Redesigning a nanobody against TrbM

A tyrosine sat in a loop of the conjugal transfer protein TrbM from Morganellaceae, with acidic residues close on either side. That loop and a largely nonpolar helical surface nearby formed the site for this nanobody. All structures and effects on binding described here were computed, and none has been tested experimentally.

Target sequence: MNRLLFTLFTMLTGLSFYASAEDELTGDTKLACEAILCLSTNTRPTECAPSIRKFFSIHASKPWKTIQERKKFLSLCPSSKDKGMPEYKDLLANNAEKCSPDELNRYLFERKTRRVNNKQVFYYRISNKLPSYCDVFYNHEYNDSKPRYVGSDEWIESYLWENNKGQYGHWK

Starting nanobody: EVQLVESGGGVVQPGGSLRLSCVASRIPSSRTSMAWYRQTPGNQRDWLATIMFFGLIAYADSVKGRFTVSRDNAKNTVYLQMNSLRPEDTALYYCRDNRNGYWGQGTLVTVSS

Computed backbone of the complex, before any changes:
């Protein structure tokens, strides 16, 4: 009774997935299928928000256990048994967070210093080189979510960076 | 070079149906997700639906239950079946290759009495 009410409500306001001829996906199974799709594309409309939120809300005491629980969640989707999906779910669980544009911009942020006129000057950039694990993830045949690097990877003085934020290279 | 060609647009009365096709040349659409968008003058393109290589489909709330996406991988073609059309569905309809970022030229759908 409650499952039917949630299924009908969710189908009318959220993402739809086709399963069998008469079945509608319900509850966590629907969220798992939506998460696989929404994590695999650059298109993340508002309809993706519940599934994305569910996936990223999964946390355990250890990072490796978080990955296992996220993979377990994705495995609720019936199509997750299709050829190549077991390996792809591993890539999603391991990499969807750490290879996201926001995380790339944080982890690939670089600093260096140089002496200019007896002053130490700081230079900043965000690297345009993906980590190898993100290359594996984004080049997978099922993945259509590869971010693009916008702008130049030139080193910029910290003063200019703070006053000219829209012109430095970054992932999006 | 990839070309995406939409077809099947036209003029239809409210409540009518149309089936749009998107044919991909040169590269198989079967290895990428494909998406449908529409655009009215002066507005950004609105996402309608995405179909994944492995068969998962998602729809925007505005078209759910009225529009159906399907694909024929042997023909490198994605379809948009549009039922119960309304005047607000009048737009230029585009398909998109999400992996490579290519867009088609669009096909015009006009819903008017």
């Amino acid at each position: 009774m409650n499952r039917l009410l949630f299924t009908l409500f969710t189908m009318l306001t959220g993402l739809s997935f086709y399963a069998s001829a008469e079945d509608e996906l319900t509850g966590d199974t629907k969220l798992a299928c939506e998460a696989i799709l929404c994590l695999s594309t650059n298109t993340r409309p508002t309809e993706c928000a519940p599934s994305i939120r569910k996936f990223f809300s999964i946390h355990a005491s250890k990072p490796w256990k978080t990955i296992q629980e996220r993979k377990k969640f994705l495995s609720l989707c019936p199509s997750s048994k299709d050829k190549g999906m077991p390996e792809y779910k591993d890539l999603l669980a391991n990499n969807a967070e750490k290879c996201s544009p926001d995380e790339l911009n944080r982890y690939l942020f670089e600093r260096k210093t140089r002496r200019v006129n007896n002053k130490q000057v700081f230079y900043y950039r965000i690297s345009n080189k993906l980590p190898s694990y993100c290359d594996v993830f984004y080049n997978h045949e099922y993945n259509d979510s590869k971010p693009r690097y916008v702008g130049s990877d030139e080193w910029i003085e910290s003063y200019l960076w703070e006053n000219n934020k829209g012109q430095y290279g970054h992932w999006k | 070079e990839v070309q995406l060609v939409e077809s099947g647009g036209g003029v239809v009365q409210p409540g009518g149906s149309l089936r749009l096709s998107c044919v991909a040349s040169r590269i198989p659409s079967s290895r990428t997700s494909m998406a449908w968008y529409r655009q009215t003058p002066g507005n950004q393109r609105d996402w309608l639906a995405t179909i994944m290589f492995f068969g998962l489909i998602a729809y925007a709330d505005s078209v759910k239950g009225r529009f159906t996406v399907s694909r024929d991988n042997a023909k490198n073609t994605v379809y948009l079946q549009m039922n119960s059309l309304r005047p607000e569905d009048t737009a230029l309809y585009y398909c998109r290759d999400n992996r490579n970022g290519y867009w088609g030229q669009g096909t015009l759908v006009t819903v008017s009495s």

Residues are numbered sequentially along each chain, not by an antibody scheme, and every change was made in the binder. At the start, CDR2 lay against the target's I36, L37 and Y142, while CDR1 and CDR3 met the loop around E141 and D144.

1. The first change, N98->E, replaced a CDR3 asparagine that rested against the target's D144. Computationally, this binder bound less favorably than the starting design. It could not be placed reliably on the target. A new carboxylate near D144 may have been unwelcome in this arrangement of the loops.

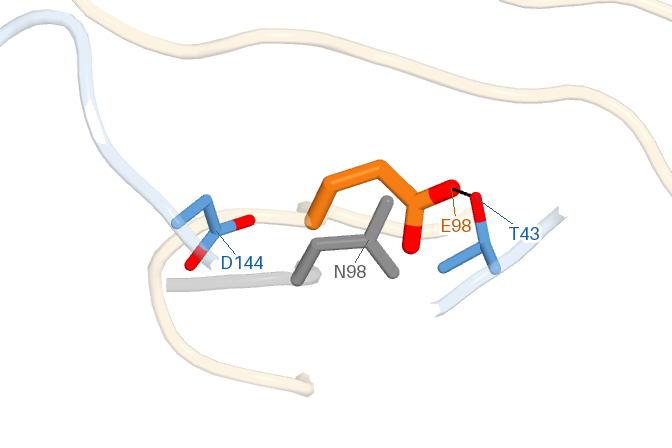
N98->E near the target's T43 and D144, with the old side chain gray, the new one orange and target residues blue. Each close-up shows one of several predicted models, with close polar atoms joined by dashes; only those that persist from model to model count as bonds in the text.

2. F53->V shrank a CDR2 residue that lay against the target's Y142. Carrying it, the binder was predicted to bind better than the starting design, and it became the best design so far. Valine kept the Y142 contact, the pose shifted, and the binder's R99 gained a salt bridge to the target's D144. Removing the ring probably let the nanobody settle differently against the acidic loop.

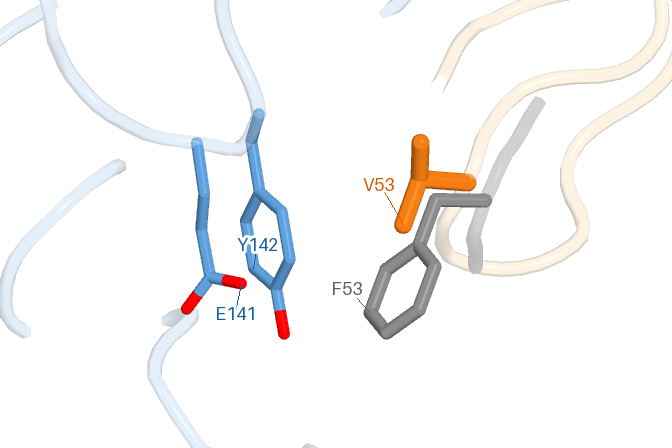
F53->V beside the target's E141 and Y142.

3. S33->A, V53->L and I57->E came together. The binder's S33 had hydrogen-bonded to the target's D144, V53 had touched Y142, and I57 had grazed L37. The predicted result was a large setback, with no dependable pose. Losing the serine hydroxyl, enlarging position 53 or putting a charge near a leucine could each have contributed.

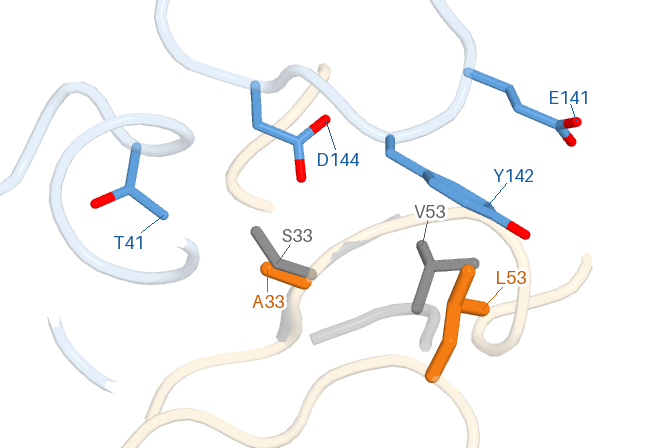
V53->L and S33->A, superposed on the earlier pose, with the target's T41, E141, Y142 and D144.

4. R96->Q removed a CDR3 charge that only brushed the target's T43. Following the change, the modeled complex showed impaired binding. Glutamine brushed T43 just as lightly, so the contacts did not explain the loss.

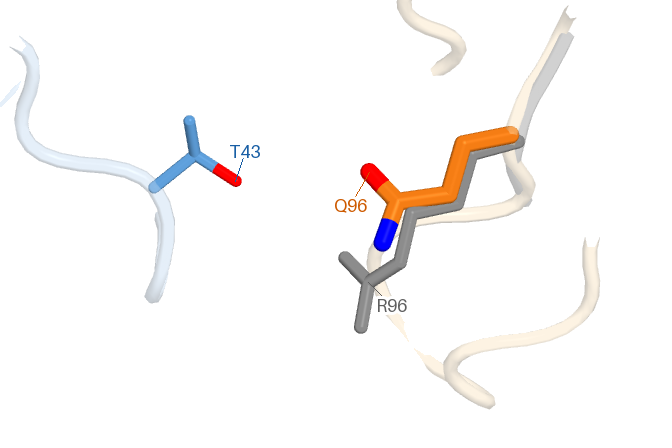
R96->Q near the target's T43.

5. M52->L put a branched side chain where a flexible methionine had lain across the target's L37, S40 and T41. In silico, this lowered affinity sharply, and no convincing pose emerged. Leucine is just as nonpolar, so its shape may have fitted poorly in these surroundings.

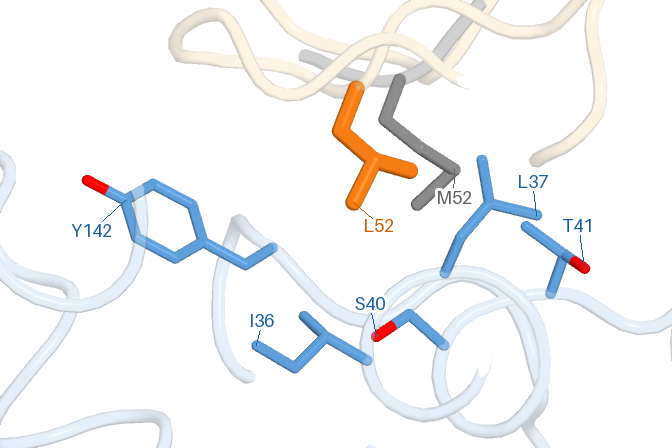
M52->L among the target's I36, L37, S40, T41 and Y142.

6. M52->L returned, now with A58->G and R99->K. Beside the methionine, the binder's A58 had touched the target's L37, while R99 had formed a salt bridge with D144 and hydrogen bonds to the backbone of H140, E141 and N143. Computationally, this design bound far more favorably than the best design so far, and all three changes were carried forward. L52 lay on L37 and S40, G58 hardly reached L37, and K99 kept the salt bridge and the bond to N143. Since leucine alone had fared badly, one or both partners evidently mattered. Glycine may have made room around L37, but its share could not be separated from lysine's.

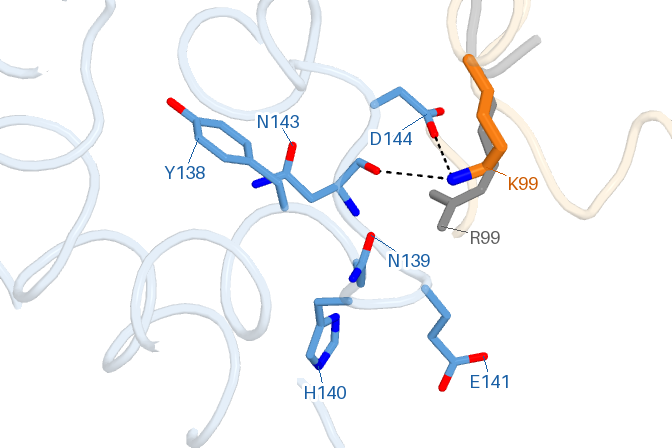
R99->K beside the target loop from Y138 to D144.

7. R31->K exchanged basic residues in CDR1. The arginine had originally paired with the target's E141 but by now had no stable partner. With lysine, the binder was predicted to bind much like the best design so far, and the change was not kept. K31 only grazed E141, and the binder's R96 gained a hydrogen bond to the target's N42. Position 31 seemed peripheral in this pose.

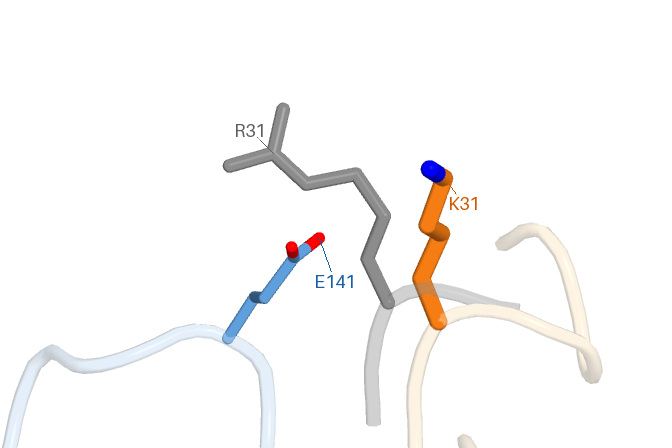
R31->K near the target's E141.

8. L52->Y introduced an aromatic ring where leucine met the target's L37 and S40. The prediction was a severe setback, and the binder had no reliable placement. Tyrosine was probably too bulky for the space against the helix.

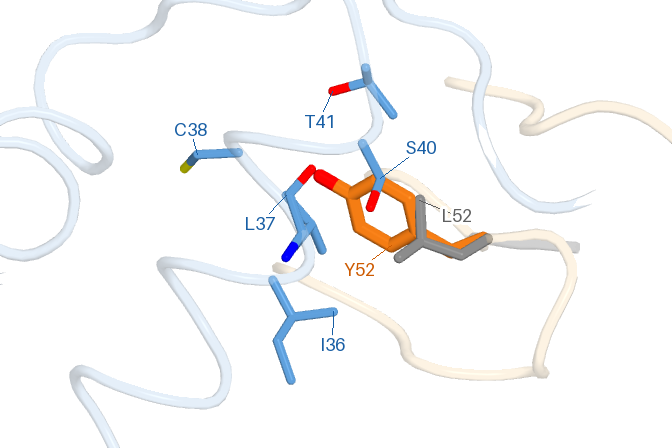
L52->Y, superposed on the earlier pose, with the target's I36, L37, C38, S40 and T41.

9. F54->I and L56->F moved the aromatic ring along CDR2. The binder's F54 had nestled among the target's I36, S80, M85, Y88 and Y142, and L56 had covered C33, I36 and L37. Following these changes, the modeled complex showed greatly impaired binding and no trustworthy pose. Isoleucine may have underfilled one site, phenylalanine may have crowded the other, or both.

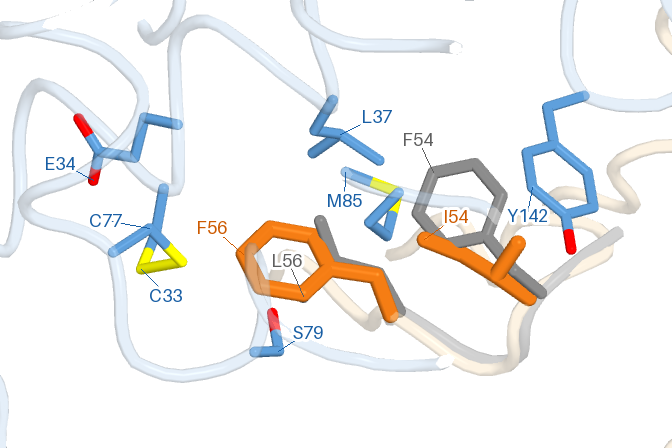
F54->I and L56->F with the target's C33, L37, C77, M85 and Y142.

10. L52->P again replaced the leucine lying on the target's L37 and S40. In silico, affinity fell steeply, and the pose was left uncertain. Proline has less reach and no backbone NH, so it could have both lost packing and distorted CDR2.

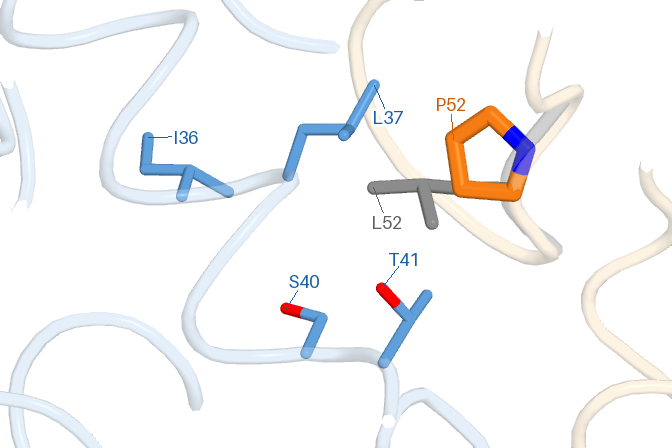
L52->P, superposed on the earlier pose, with the target's I36, L37, S40 and T41.

11. L56->I moved the branch point of the side chain covering the target's C33, I36 and L37. Computationally, this binder bound less favorably than the best design so far. Yet isoleucine kept those contacts and added C77 and S79, while the binder's L52 reached I36. The contacts did not account for the loss, though branching next to the backbone may have suited the loop less well.

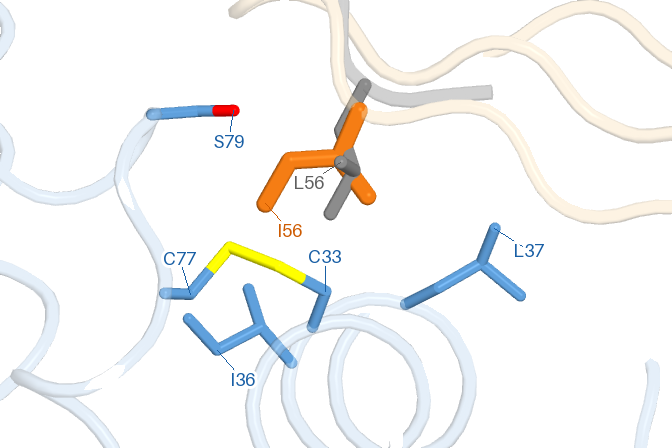
L56->I with the target's C33, I36, L37, C77 and S79.

12. L52->W put the largest side chain in place of the leucine against the target's L37 and S40. Carrying it, the binder was expected to bind far worse than the best design so far, and it found no credible pose. As with tyrosine, excess bulk was the likely cause.

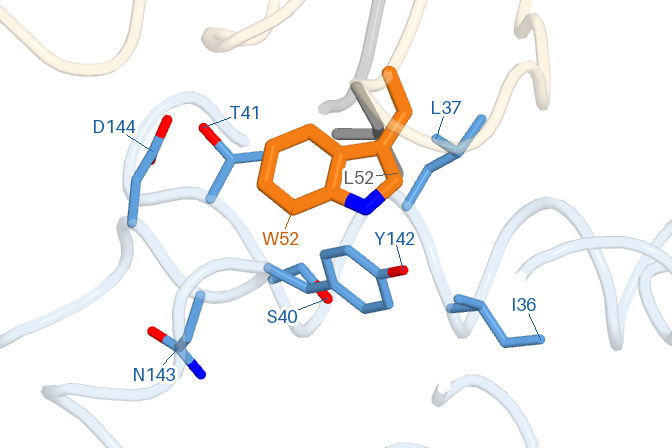
L52->W between the target's L37, S40 and T41 and its Y142 to D144 segment.

13. V53->N, I57->T and N98->D made the binder more polar. V53 had touched the target's Y142, I57 had skimmed L37, and N98 had lightly met T41, T43 and D144. The predicted effect was neutral, and the changes were not kept. N53 stayed on Y142 and hydrogen-bonded to D144 and the E141 backbone, while T57 still skimmed L37. The binder's D98 and R96 both bonded to the target's T43, and S33 packed against D144. However, K99 lost its salt bridge to D144 and its bond to N143, so gains and losses may have canceled.

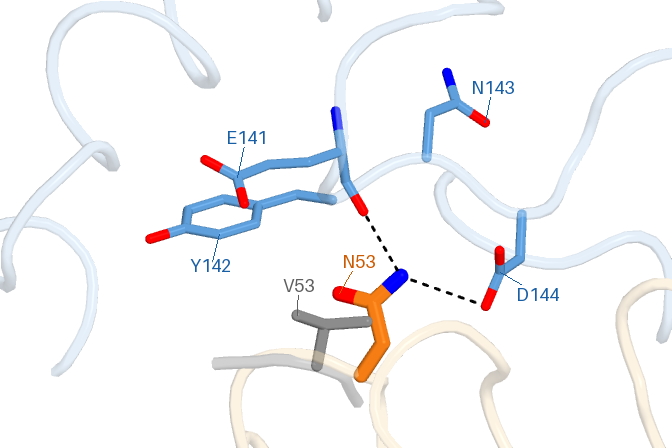
V53->N beside the target's E141, Y142, N143 and D144.

14. F54->L and L56->I changed the residues that had occupied the target's hollow around M85 and Y88 and its patch at C33, I36 and L37. The modeled complex then showed impaired binding. L54 kept M85 and Y142 but lost I36, S80 and Y88, while I56 added C77 and the binder's L52 reached I36. Leucine seemed to fill the hollow less completely, but L56->I had been unfavorable alone and could explain the outcome.

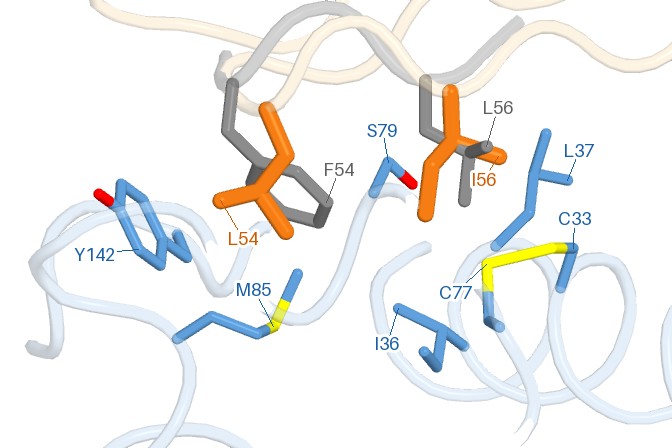
F54->L and L56->I with the target's C33, I36, L37, C77, M85 and Y142.

15. V53->L and G58->S enlarged the valine on the target's Y142 and the glycine at the edge of L37. In silico, the pair lowered affinity greatly and left no well-defined pose. Both positions had become smaller in earlier improvements, so crowding was plausible, though neither change was isolated.

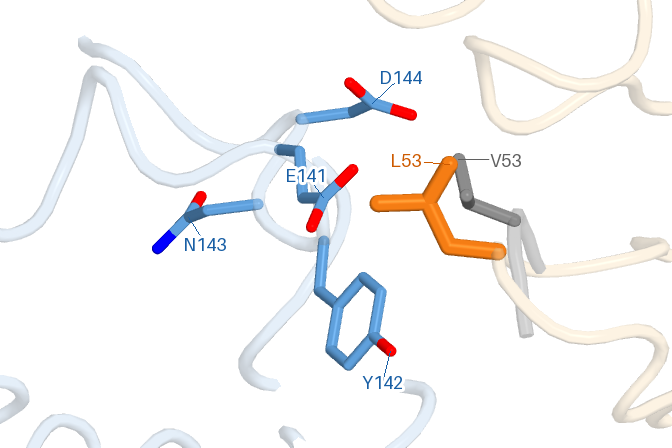
V53->L, superposed on the earlier pose, with the target's E141, Y142, N143 and D144.

16. R31->K and N98->E were combined. The binder's R31 had no lasting contact, and N98 had lightly touched the target's T41, T43 and D144. Computationally, this design bound more favorably than the best design so far, and both changes were carried forward. K31 had no steady partner either, but E98 lay against T41 and hydrogen-bonded to T43, and the binder's S33 gained packing on D144. Because R31->K alone had been neutral, glutamate probably supplied the gain. Unfavorable in the first design, it may have needed the intervening changes to reach the threonines.

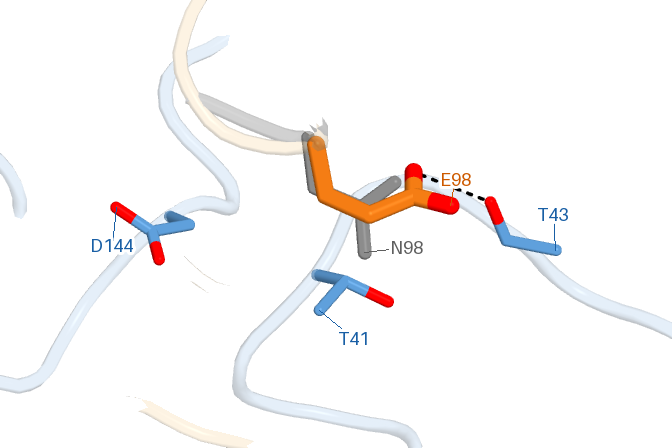
N98->E with the target's T41, T43 and D144.

17. L52->Q and R96->T replaced the leucine on the target's L37 and S40 and the arginine grazing T43. With these, the binder was predicted to bind far worse than the best design so far. The pose shifted, and Q52 touched L37 and bonded to its backbone but lost S40. T96 made no stable contact, and the binder's S33 and E98 lost their packing on D144 and T41, respectively. A polar amide may have suited the helix poorly, although replacing R96 had also been costly before.

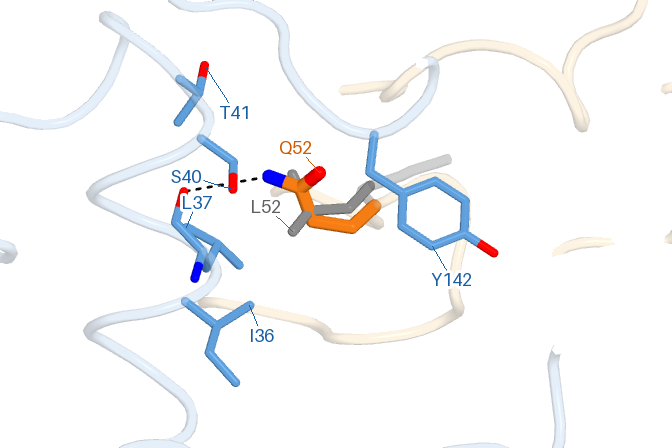
L52->Q with the target's I36, L37, S40, T41 and Y142.

The best design overall was the sixteenth, carrying R31->K, M52->L, F53->V, A58->G, N98->E and R99->K. It was predicted to bind far better than the starting nanobody, with a confidently modeled interface.

Final nanobody: EVQLVESGGGVVQPGGSLRLSCVASRIPSSKTSMAWYRQTPGNQRDWLATILVFGLIGYADSVKGRFTVSRDNAKNTVYLQMNSLRPEDTALYYCRDEKNGYWGQGTLVTVSS

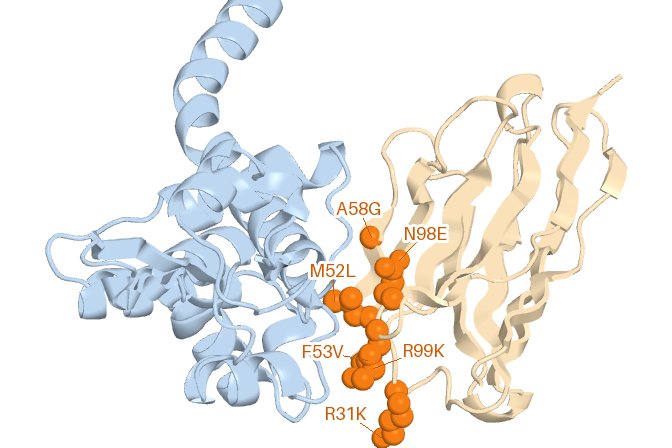
The final complex, with the target pale blue, the binder pale orange and side chains that differ from the start as orange spheres.

For this target, the predictions favored a closely fitted, nonpolar CDR2. That meant the binder's F54 among the target's I36, M85, Y88 and Y142, L56 over C33, I36 and L37, and a compact V53 against Y142. Leucine at 52 suited the target's L37 and S40, but was favored only alongside G58 and K99.

Around that core they favored polar partners: the binder's S33 and a positive residue at 99 for the target's D144, and, once the other changes were in place, E98 for T41 and T43. The framework added Y37, bonded to the target's T43, and W47, lying across T43, P45 and E47.

The predictions argued against aromatic rings or proline at 52, isoleucine at 56 and replacing R96. Less certainly, because these changes came in combinations, they disfavored glutamine at 52, leucine at 53, and giving up S33, F54 or G58.